# Fitting an antibody to a colicin D immunity domain protein

The target is a colicin D immunity protein domain-containing protein from Companilactobacillus, possibly a single domain of it: MIINEVLNSEEINFLEEHISNVNYNRELTSDEFEDFYSKVEDLYTLQGFDESYDLNDIGKAAEPIIDKLAKY

The starting binder is an antibody Fv with VH and VL chains: VH: EVQLVESGGGLVQPDGSLRLSCAVSGYTRLKGLFLNWIRQAPGKGLEWVASVLPNGEEHYNPSVKGRITISRDDSKNTFYLQMNSLRAEDTAVYYCARLELEGRRLLEEVWGQGTLVTVSS VL: DIQLTQSPSSLSASVGDRVTITCRASQSLTSGGNKKLNWYQQKPGKAPKLLIYAADDLQSGVPSRFSGSGSGTDFTLTISSLQPEDFATYYCQQRLSLPKTFGQGTKVEIK

Predicted structure:
């Protein structure tokens, strides 16, 4: 799977702001995809919520990305 | 089958200190995890004490200003409530409660059985 | 701080009765279309149990005889047909702002 073929430029820019060491233009192995997906899930679960139990801006941006990636 | 077990309660003198533990066991999905400490004085209502958010941010009730700190030890899957300069009004059953969310939906809220702290002169 | 006032403070009822409990907030609990009010049940010697979140969303595993309604500052918990296991104390809680606060409780007793 090549991430740039699944996600749009806005989604990739968002991920680049929060996650490092990801190649968006190269075919990922299954292990590399699992590592990447885990990083996006961690971003969502650790940084995506506020004190009122609502999604913040990070959570709102990450949730649809997770939904797209869960299909693969 | 997530379970929370509070411990560390007991009898303590005014101005004393006590550390409560909240041990989390069972299968858990760690997404959107919040932990709260709530207390209930005998025969009284519920009072929120402190929270830790999934990102590690800590929030405290002003009523416990400077006397209470929350912490965690991920290797033991345990949260702590350090209580200092204890007063009679701190006498209560202390509960920990864990919330797990997925998006805006509450998947689970689990409470422990509580541990009693008695501050007596 | 947001104050929550429940009414009544206590009531006596029989099995099968319809019970209504109100919670009034000192300011609106609606933010962005979300209603930041929960309802809890507590039996003697036990931890509270969440019944309803977001004012009207029934928590998984809670019987359908429990329902919540309201918006703004006025909220209601209804038990449509009281059962023996429903004799308990009920609390509302707001999660709009810190400190998170609870109502004083409503005790439902056997008549």
């Amino acid at each position: 799977m090549i991430i740039n073929e699944v996600l749009n430029s806005e989604e990739i820019n968002f991920l680049e702001e929060h996650i490092s060491n990801v190649n968006y233009n190269r075919e990922l192995t299954s292990d590399e995809f699992e590592d990447f997906y885990s990083k996006v899930e961690d971003l969502y679960t650790l940084q995506g919520f506020d004190e009122s139990y609502d999604l913040n801006d990070i959570g709102k941006a990450a949730e649809p990305i997770i939904d797209k990636l869960a299909k693969y | 089958e997530v379970q929370l077990v509070e411990s560390g309660g007991g009898l303590v003198q005014p101005d004393g200190s006590l550390r409560l533990s909240c041990a989390v066991s069972g299968y858990t999905r760690l997404k959107g995890l919040f932990l709260n400490w709530i207390r209930q004085a005998p025969g009284k209502g519920l009072e929120w004490v402190a929270s830790v958010l999934p990102n590690g941010e800590e929030h405290y009730n002003p009523s416990v200003k400077g006397r209470i700190t929350i912490s965690r030890d991920d290797s033991k899957n345990t949260f702590y409530l350090q209580m200092n300069s204890l007063r009679a009004e701190d006498t209560a059953v202390y509960y920990c409660a864990r919330l797990e969310l997925e998006g805006r939906r509450l998947l689970e809220e689990v409470w422990g059985q509580g541990t009693l702290v008695t501050v007596s002169s | 701080d947001i104050q929550l006032t429940q009414s009544p403070s206590s009531l006596s009822a029989s099995v099968g009765d319809r019970v209504t409990i109100t919670c009034r907030a000192s300011q609106s609990l609606t933010s962005g279309g979300n209603k930041k009010l929960n309802w809890y049940q507590q039996k003697p010697g036990k931890a509270p149990k969440l019944l309803i979140y977001a004012a009207d969303d029934l928590q998984s595993g809670v019987p359908s005889r429990f329902s919540g309604s309201g918006s703004g500052t006025d909220f209601t918990l209804t038990i449509s047909s009281l059962q023996p296991e429903d004799f308990a104390t009920y609390y509302c809680q707001q999660r709009l702002s810190l400190p998170k606060t609870f109502g004083q409780g409503t005790k439902v007793e056997i008549k």

Numbering runs sequentially along each chain, not by an antibody scheme. The target site includes a loop from Phe49 to Leu55, where aromatic Phe49 and Tyr53 sit among Asp50, Glu51, Ser52 and Asp54. Helices contribute Tyr44 through Gln47, plus Glu63, Ile66 and Asp67.

However plausible they seem, all structures and binding effects here are computed, not measured. Each mutant is made from, and compared with, the baseline, the best design so far.

## The VH loops

Would VH Phe34 to Tyr in CDR-H1, with VH Leu53 to Arg and Pro54 to Asn in CDR-H2, improve the binder?

Result: Probably not; it is predicted to be worse. All three positions become more polar, but neither design has a reliable placement on the target, so contacts cannot explain the decline.

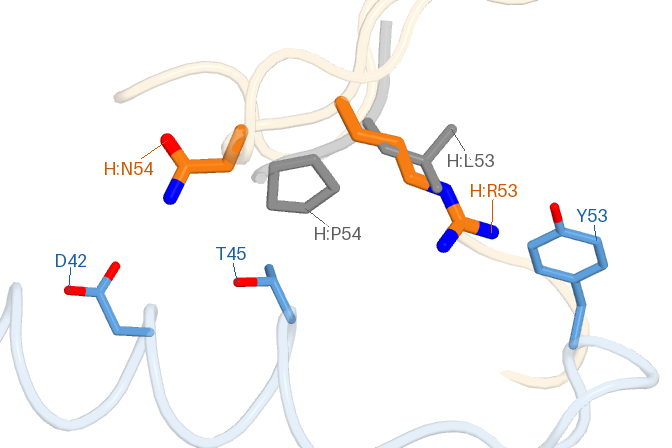
VH Leu53 to Arg and Pro54 to Asn are shown near target Asp42, Thr45 and Tyr53, with the old binder overlaid on the new pose (old side chains gray, new orange, target blue). Only one of the repeated predictions is pictured each time, with dashes for its possible hydrogen bonds; the description keeps to bonds found in a majority of the models.

Is it fair to say that VH Phe34 to Val, Pro54 to Phe and, in CDR-H3, Leu99 to Tyr outperform the baseline?

Result: No, the mutant is predicted to underperform. One ring disappears and others arrive, with no dependable pose to interpret.

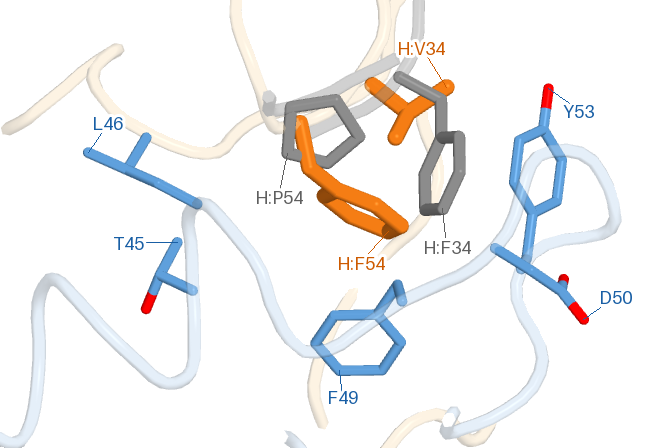
VH Pro54 to Phe and Phe34 to Val appear with target Thr45, Leu46, Phe49, Asp50 and Tyr53.

Is a mutant with VH Gly32 to Val, Leu53 to Gly and Gly103 to Arg worse at binding?

Result: Yes, it is computed to be worse. Trading glycines may change flexibility in each VH loop, but the docking remains uncertain.

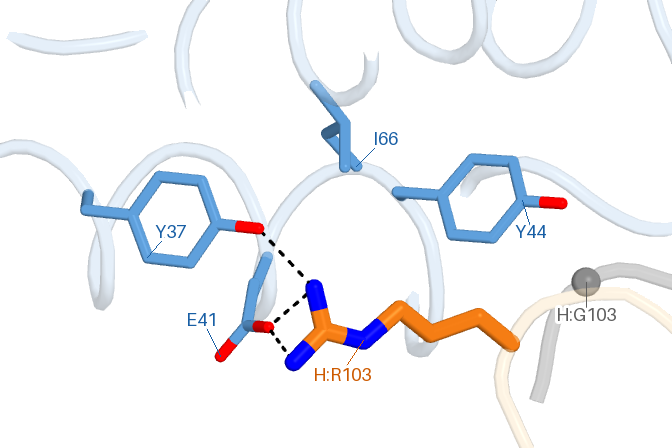
VH Gly103 to Arg is overlaid in the new pose beside target Tyr37, Glu41, Tyr44 and Ile66.

## Loops across VH and VL

Would VH Phe34 to Leu, with VL Leu96 to Thr in CDR-L3, raise or lower binding?

Result: Lower it, by prediction. Both substitutions trim hydrophobic surface, though no trustworthy contacts show whether that matters.

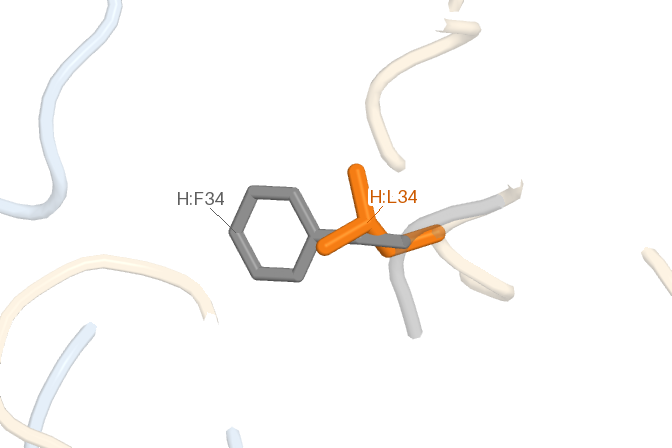
VH Phe34 to Leu is overlaid in the new pose, with no target residue near enough to draw.

What happens to binding with VH Leu53 to Tyr, VH Gly103 to Arg and VL Arg95 to Lys?

Result: It is expected to go down. Extra positive charge might suit an acidic site, yet this mutant finds no convincing placement.

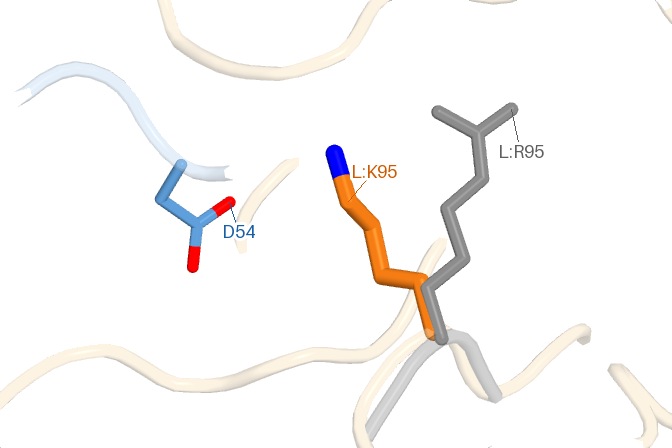
VL Arg95 to Lys is overlaid in the new pose near target Asp54.

Would VH Pro54 to Val, with VL Asn34 to Tyr in CDR-L1, make a better binder?

Result: Probably not; it looks worse in the model. Proline's backbone restraint goes and a small amide becomes a ring, but the interface stays unresolved.

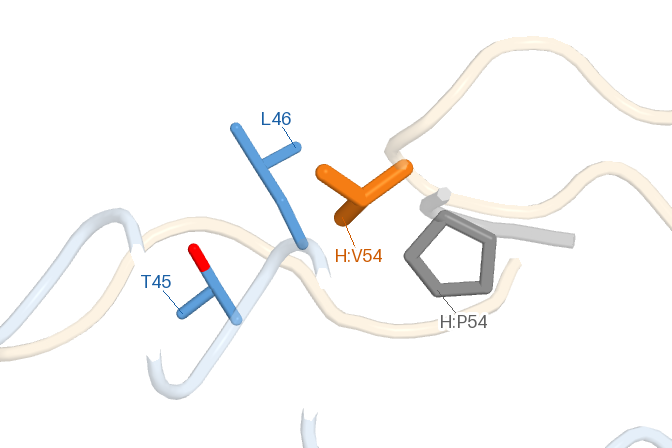
VH Pro54 to Val appears beside target Thr45 and Leu46.

Do VH Gly103 to Tyr, VL Lys36 to Asn and VL Lys100 to Asn together beat the baseline?

Result: No, predicted binding falls short. Losing lysines could be unhelpful against an acidic surface, although no firm pose supports that inference.

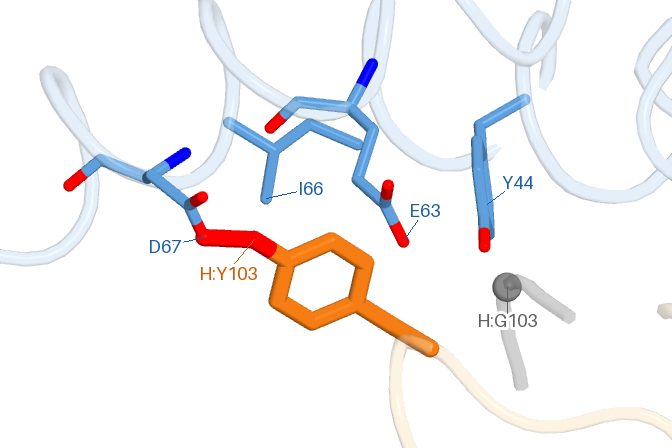
VH Gly103 to Tyr is overlaid in the new pose near target Tyr44, Glu63, Ile66 and Asp67.

Is binding worse with VH Phe34 to Leu, VL Lys36 to Leu and VL Arg95 to Ile?

Result: Yes, as modelled. Aliphatic side chains replace a ring and two positive charges, again without interpretable contacts. The starting design remains the baseline.

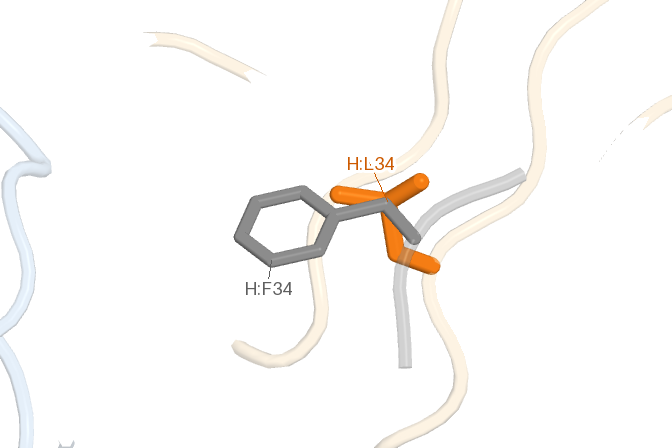
VH Phe34 to Leu is overlaid in this mutant's pose, with no target residue in drawing range.

## CDR-H1 and CDR-H3

Should VH Leu30 to Gly, Gly32 to Ala and Gly103 to Arg raise or lower binding?

Result: Raise it greatly, by prediction, and all three carry forward. A credible pose emerges. VH Arg103 lies against target Tyr44 and forms salt bridges with target Glu63 and Asp67, pairing its long, positive side chain with an aromatic and acidic patch. VH Ala32 rests on target Phe49, while VH Gly30 only grazes target Thr45.

No substitution earns sole credit. The earlier mutants carrying VH Arg103 fare worse, and both also replace VH Leu53, so context appears to matter.

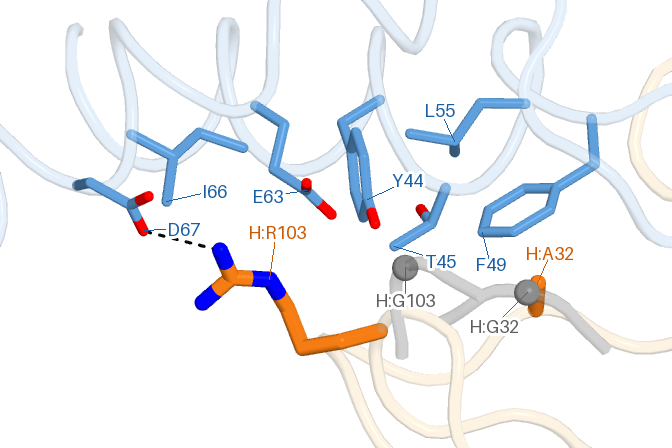
VH Gly103 to Arg and Gly32 to Ala appear with target residues including Tyr44, Phe49, Glu63 and Asp67.

## CDR-L3 and the target loop

What happens to binding with VH Leu33 to Ile and VL Arg95 to Ile?

Result: It is predicted to go up, and both substitutions join the baseline. VH position 33 has no lasting target contact either way. VL Ile95 gives up arginine's side-chain hydrogen bond to the target Ser52 backbone, but keeps its own backbone bond to Ser52 and its packing against target Tyr53.

Meanwhile, VL Lys36 gains a bond to that Ser52 backbone, and VH Leu101 meets target Tyr53. The more compact isoleucine may let its neighbours settle closer.

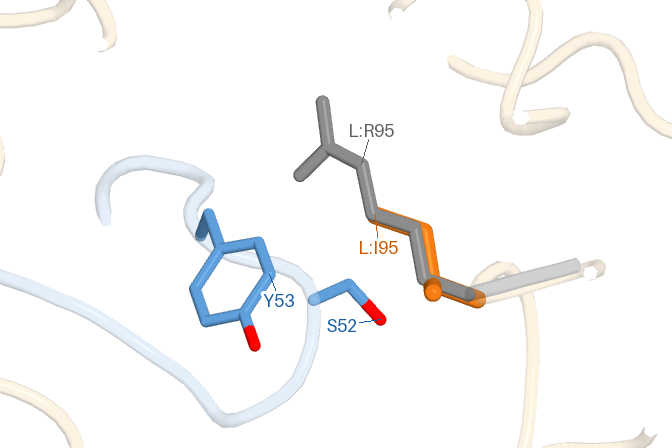
VL Arg95 to Ile appears beside target Ser52 and Tyr53.

Would VH Leu53 to Tyr and VL Ile95 to Arg improve the binder?

Result: Probably not; it is predicted to be far worse. In the baseline, VH Leu53 sits against target Asp50 and Glu51, and VL Ile95 engages target Ser52 and Tyr53. The mutant no longer docks reliably. Since an earlier design docks with VL Arg95, the bulky tyrosine is a suspect, though it is not tested alone.

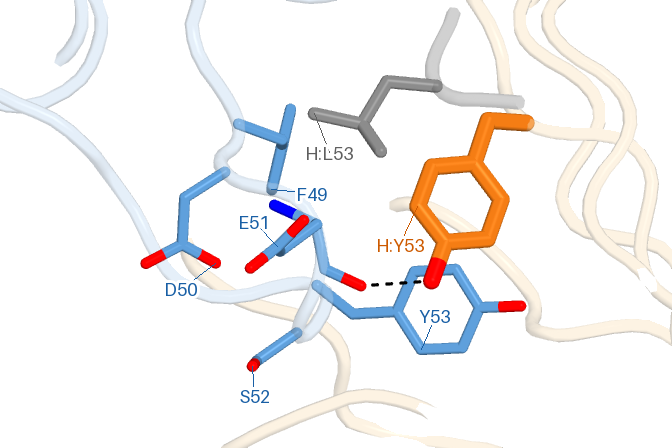
VH Leu53 to Tyr appears with target Phe49 through Tyr53.

Is it fair to say that VH Asn36 to Asp, VL Leu96 to Met and VL Leu98 to Phe outperform the baseline?

Result: No, the mutant is expected to underperform. VH Asn36 hydrogen-bonds to target Tyr53, which the aspartate scarcely reaches. VL Met96 loses leucine's backbone bond to target Ser52, while VL Phe98 keeps the packing against target Glu51.

Elsewhere, VL Lys100 loses its bond to the target Glu51 backbone, and VH Leu53 leaves target Asp50. New packing by VL Lys36 and Ile95 against target Ser52 apparently cannot compensate.

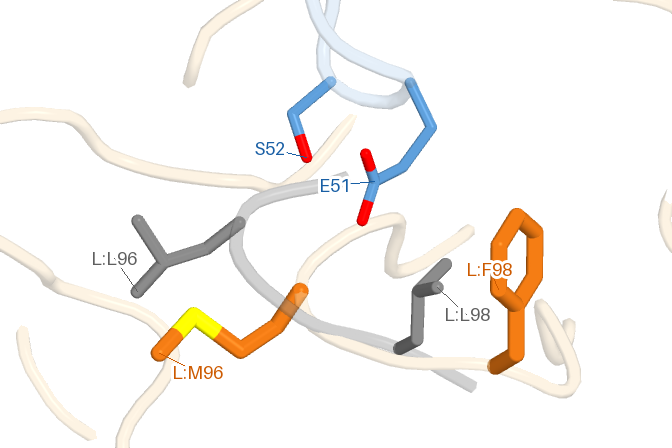
VL Leu98 to Phe and Leu96 to Met appear near target Glu51 and Ser52.

## Around target Phe49, Glu51 and Tyr53

Is binding worse with VH Phe34 to Ile, Leu101 to Tyr and Arg104 to Leu?

Result: Yes, far worse by prediction. VH Phe34 and Leu101 each touch target Phe49 and Tyr53, but their replacements reach only Tyr53. VH Leu104 keeps contact with target Leu55 and adds Phe49, yet cannot form arginine's salt bridge to target Glu63.

VH Ala32, Asn36 and Leu53 also lose their respective contacts with target Phe49, Tyr53 and Asp50, suggesting a broadly disturbed fit.

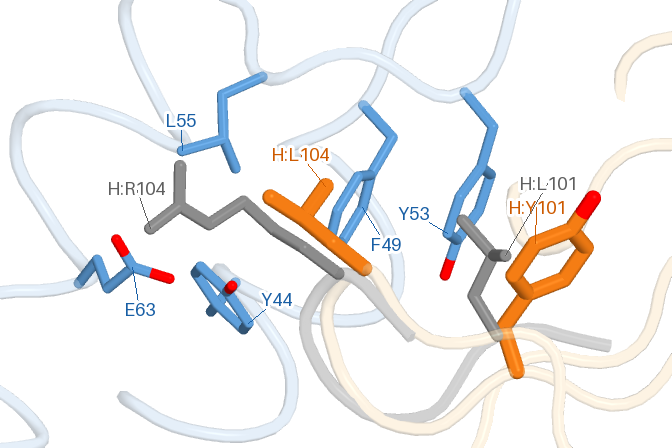
VH Arg104 to Leu and Leu101 to Tyr appear with target Tyr44, Phe49, Tyr53, Leu55 and Glu63.

Would VH Glu108 to Gln, VL Tyr53 to Phe and VL Leu98 to Glu raise or lower binding?

Result: Raise it, the model predicts, and all three are kept. In the framework, VL Phe53 nestles against target Tyr53, where the original tyrosine makes no steady contact. VL Glu98 touches target Glu51 as leucine does, despite their like charges. VH position 108 has no stable target contact before or after, though neutralizing it offsets the added charge.

VH His59 gains contact with target Glu51, while VH Leu53 leaves target Asp50 and VL Lys100 loses a hydrogen bond to target Tyr53. The new aromatic packing may help, but its share is not isolated.

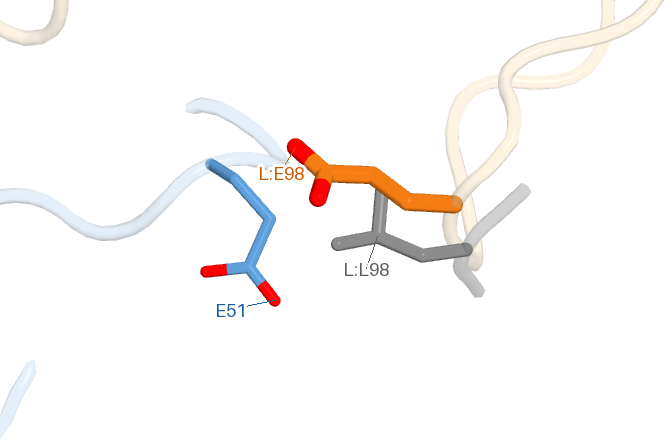
VL Leu98 to Glu appears beside target Glu51.

What happens to binding with VH Ala32 to Gly, VL Ile95 to Arg and VL Glu98 to Leu?

Result: It is predicted to drop sharply. Without its methyl group, VH position 32 leaves target Phe49 and merely brushes Thr45. VL Arg95 keeps isoleucine's contacts and bonds to the target Ser52 backbone, while VL Lys36 loses its bond there. VL Leu98 still touches target Glu51.

VH Lys31 gains packing and a salt bridge with target Asp42, and VH Leu53 regains target Asp50. New contacts alone evidently do not ensure a better prediction.

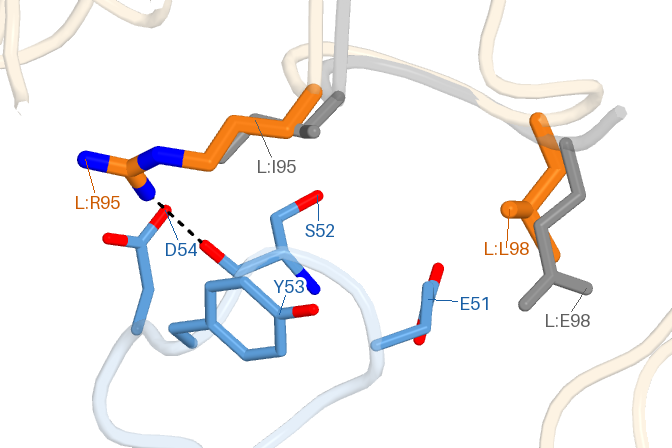
VL Ile95 to Arg and Glu98 to Leu appear with target Glu51 through Asp54.

## Target Tyr53 and the helices

Would VH Asn36 to Ala, VH Arg103 to Leu and VL Glu98 to Leu make the binder better?

Result: Probably not; predicted binding is much weaker. VH Ala36 loses the hydrogen bond to target Tyr53. VH Leu103 still lies against target Tyr44 but forfeits the salt bridges to Glu63 and Asp67. VL Leu98 keeps contact with target Glu51, while VH His59 loses it.

VH Leu53 recovers target Asp50, and VL Lys100 bonds to target Tyr53 again, but the polar losses plausibly outweigh these gains.

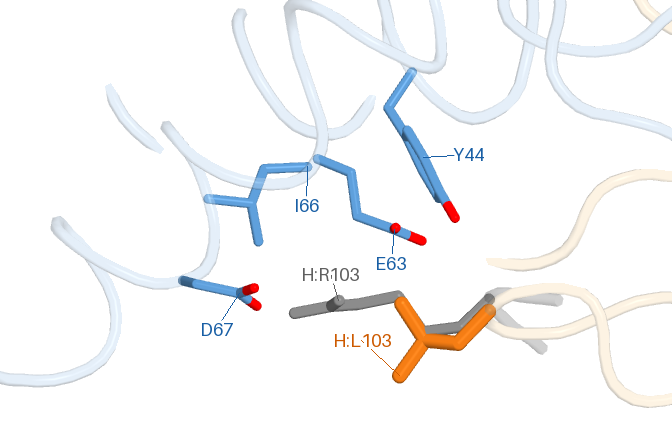
VH Arg103 to Leu appears with target Tyr44, Glu63, Ile66 and Asp67.

## The whole interface

The best design overall carries VH Gly30, Ala32, Ile33, Arg103 and Gln108, with VL Phe53, Ile95 and Glu98. It has a confidently modelled interface and is predicted to bind far better than the start.

Its sequence is: VH: EVQLVESGGGLVQPDGSLRLSCAVSGYTRGKAIFLNWIRQAPGKGLEWVASVLPNGEEHYNPSVKGRITISRDDSKNTFYLQMNSLRAEDTAVYYCARLELERRRLLQEVWGQGTLVTVSS VL: DIQLTQSPSSLSASVGDRVTITCRASQSLTSGGNKKLNWYQQKPGKAPKLLIFAADDLQSGVPSRFSGSGSGTDFTLTISSLQPEDFATYYCQQILSEPKTFGQGTKVEIK

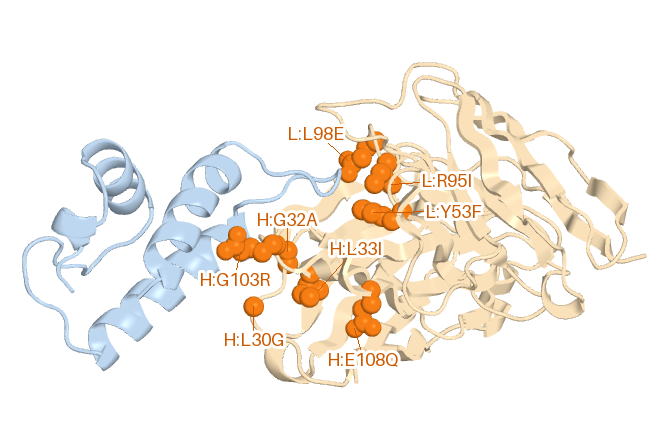
The final complex shows the target in pale blue and the binder in pale orange, with side chains that differ from the start as orange spheres.

The predictions favor a hydrophobic cradle for the target's aromatic loop. VH Ala32, Phe34 and Leu101 meet target Phe49, while VH Phe34, Leu99 and Leu101 join VL Phe53 and Ile95 around target Tyr53. The neutral amide of VH Asn36 supplies that tyrosine's hydrogen bond.

Around this core, they favor long, positive side chains: VH Arg103 for target Glu63 and Asp67, VH Arg104 for target Glu63, and VL Lys36 for target Asp54. The backbone at VL positions 95 and 96 holds target Ser52.

They disfavor removing those charges, restoring VL Arg95, or replacing VH Phe34, Asn36, Leu53 or Pro54, the last two of which rest on target Glu51 and Leu46. Every mutant making such a change fares worse, though always alongside other substitutions, so each preference remains an inference.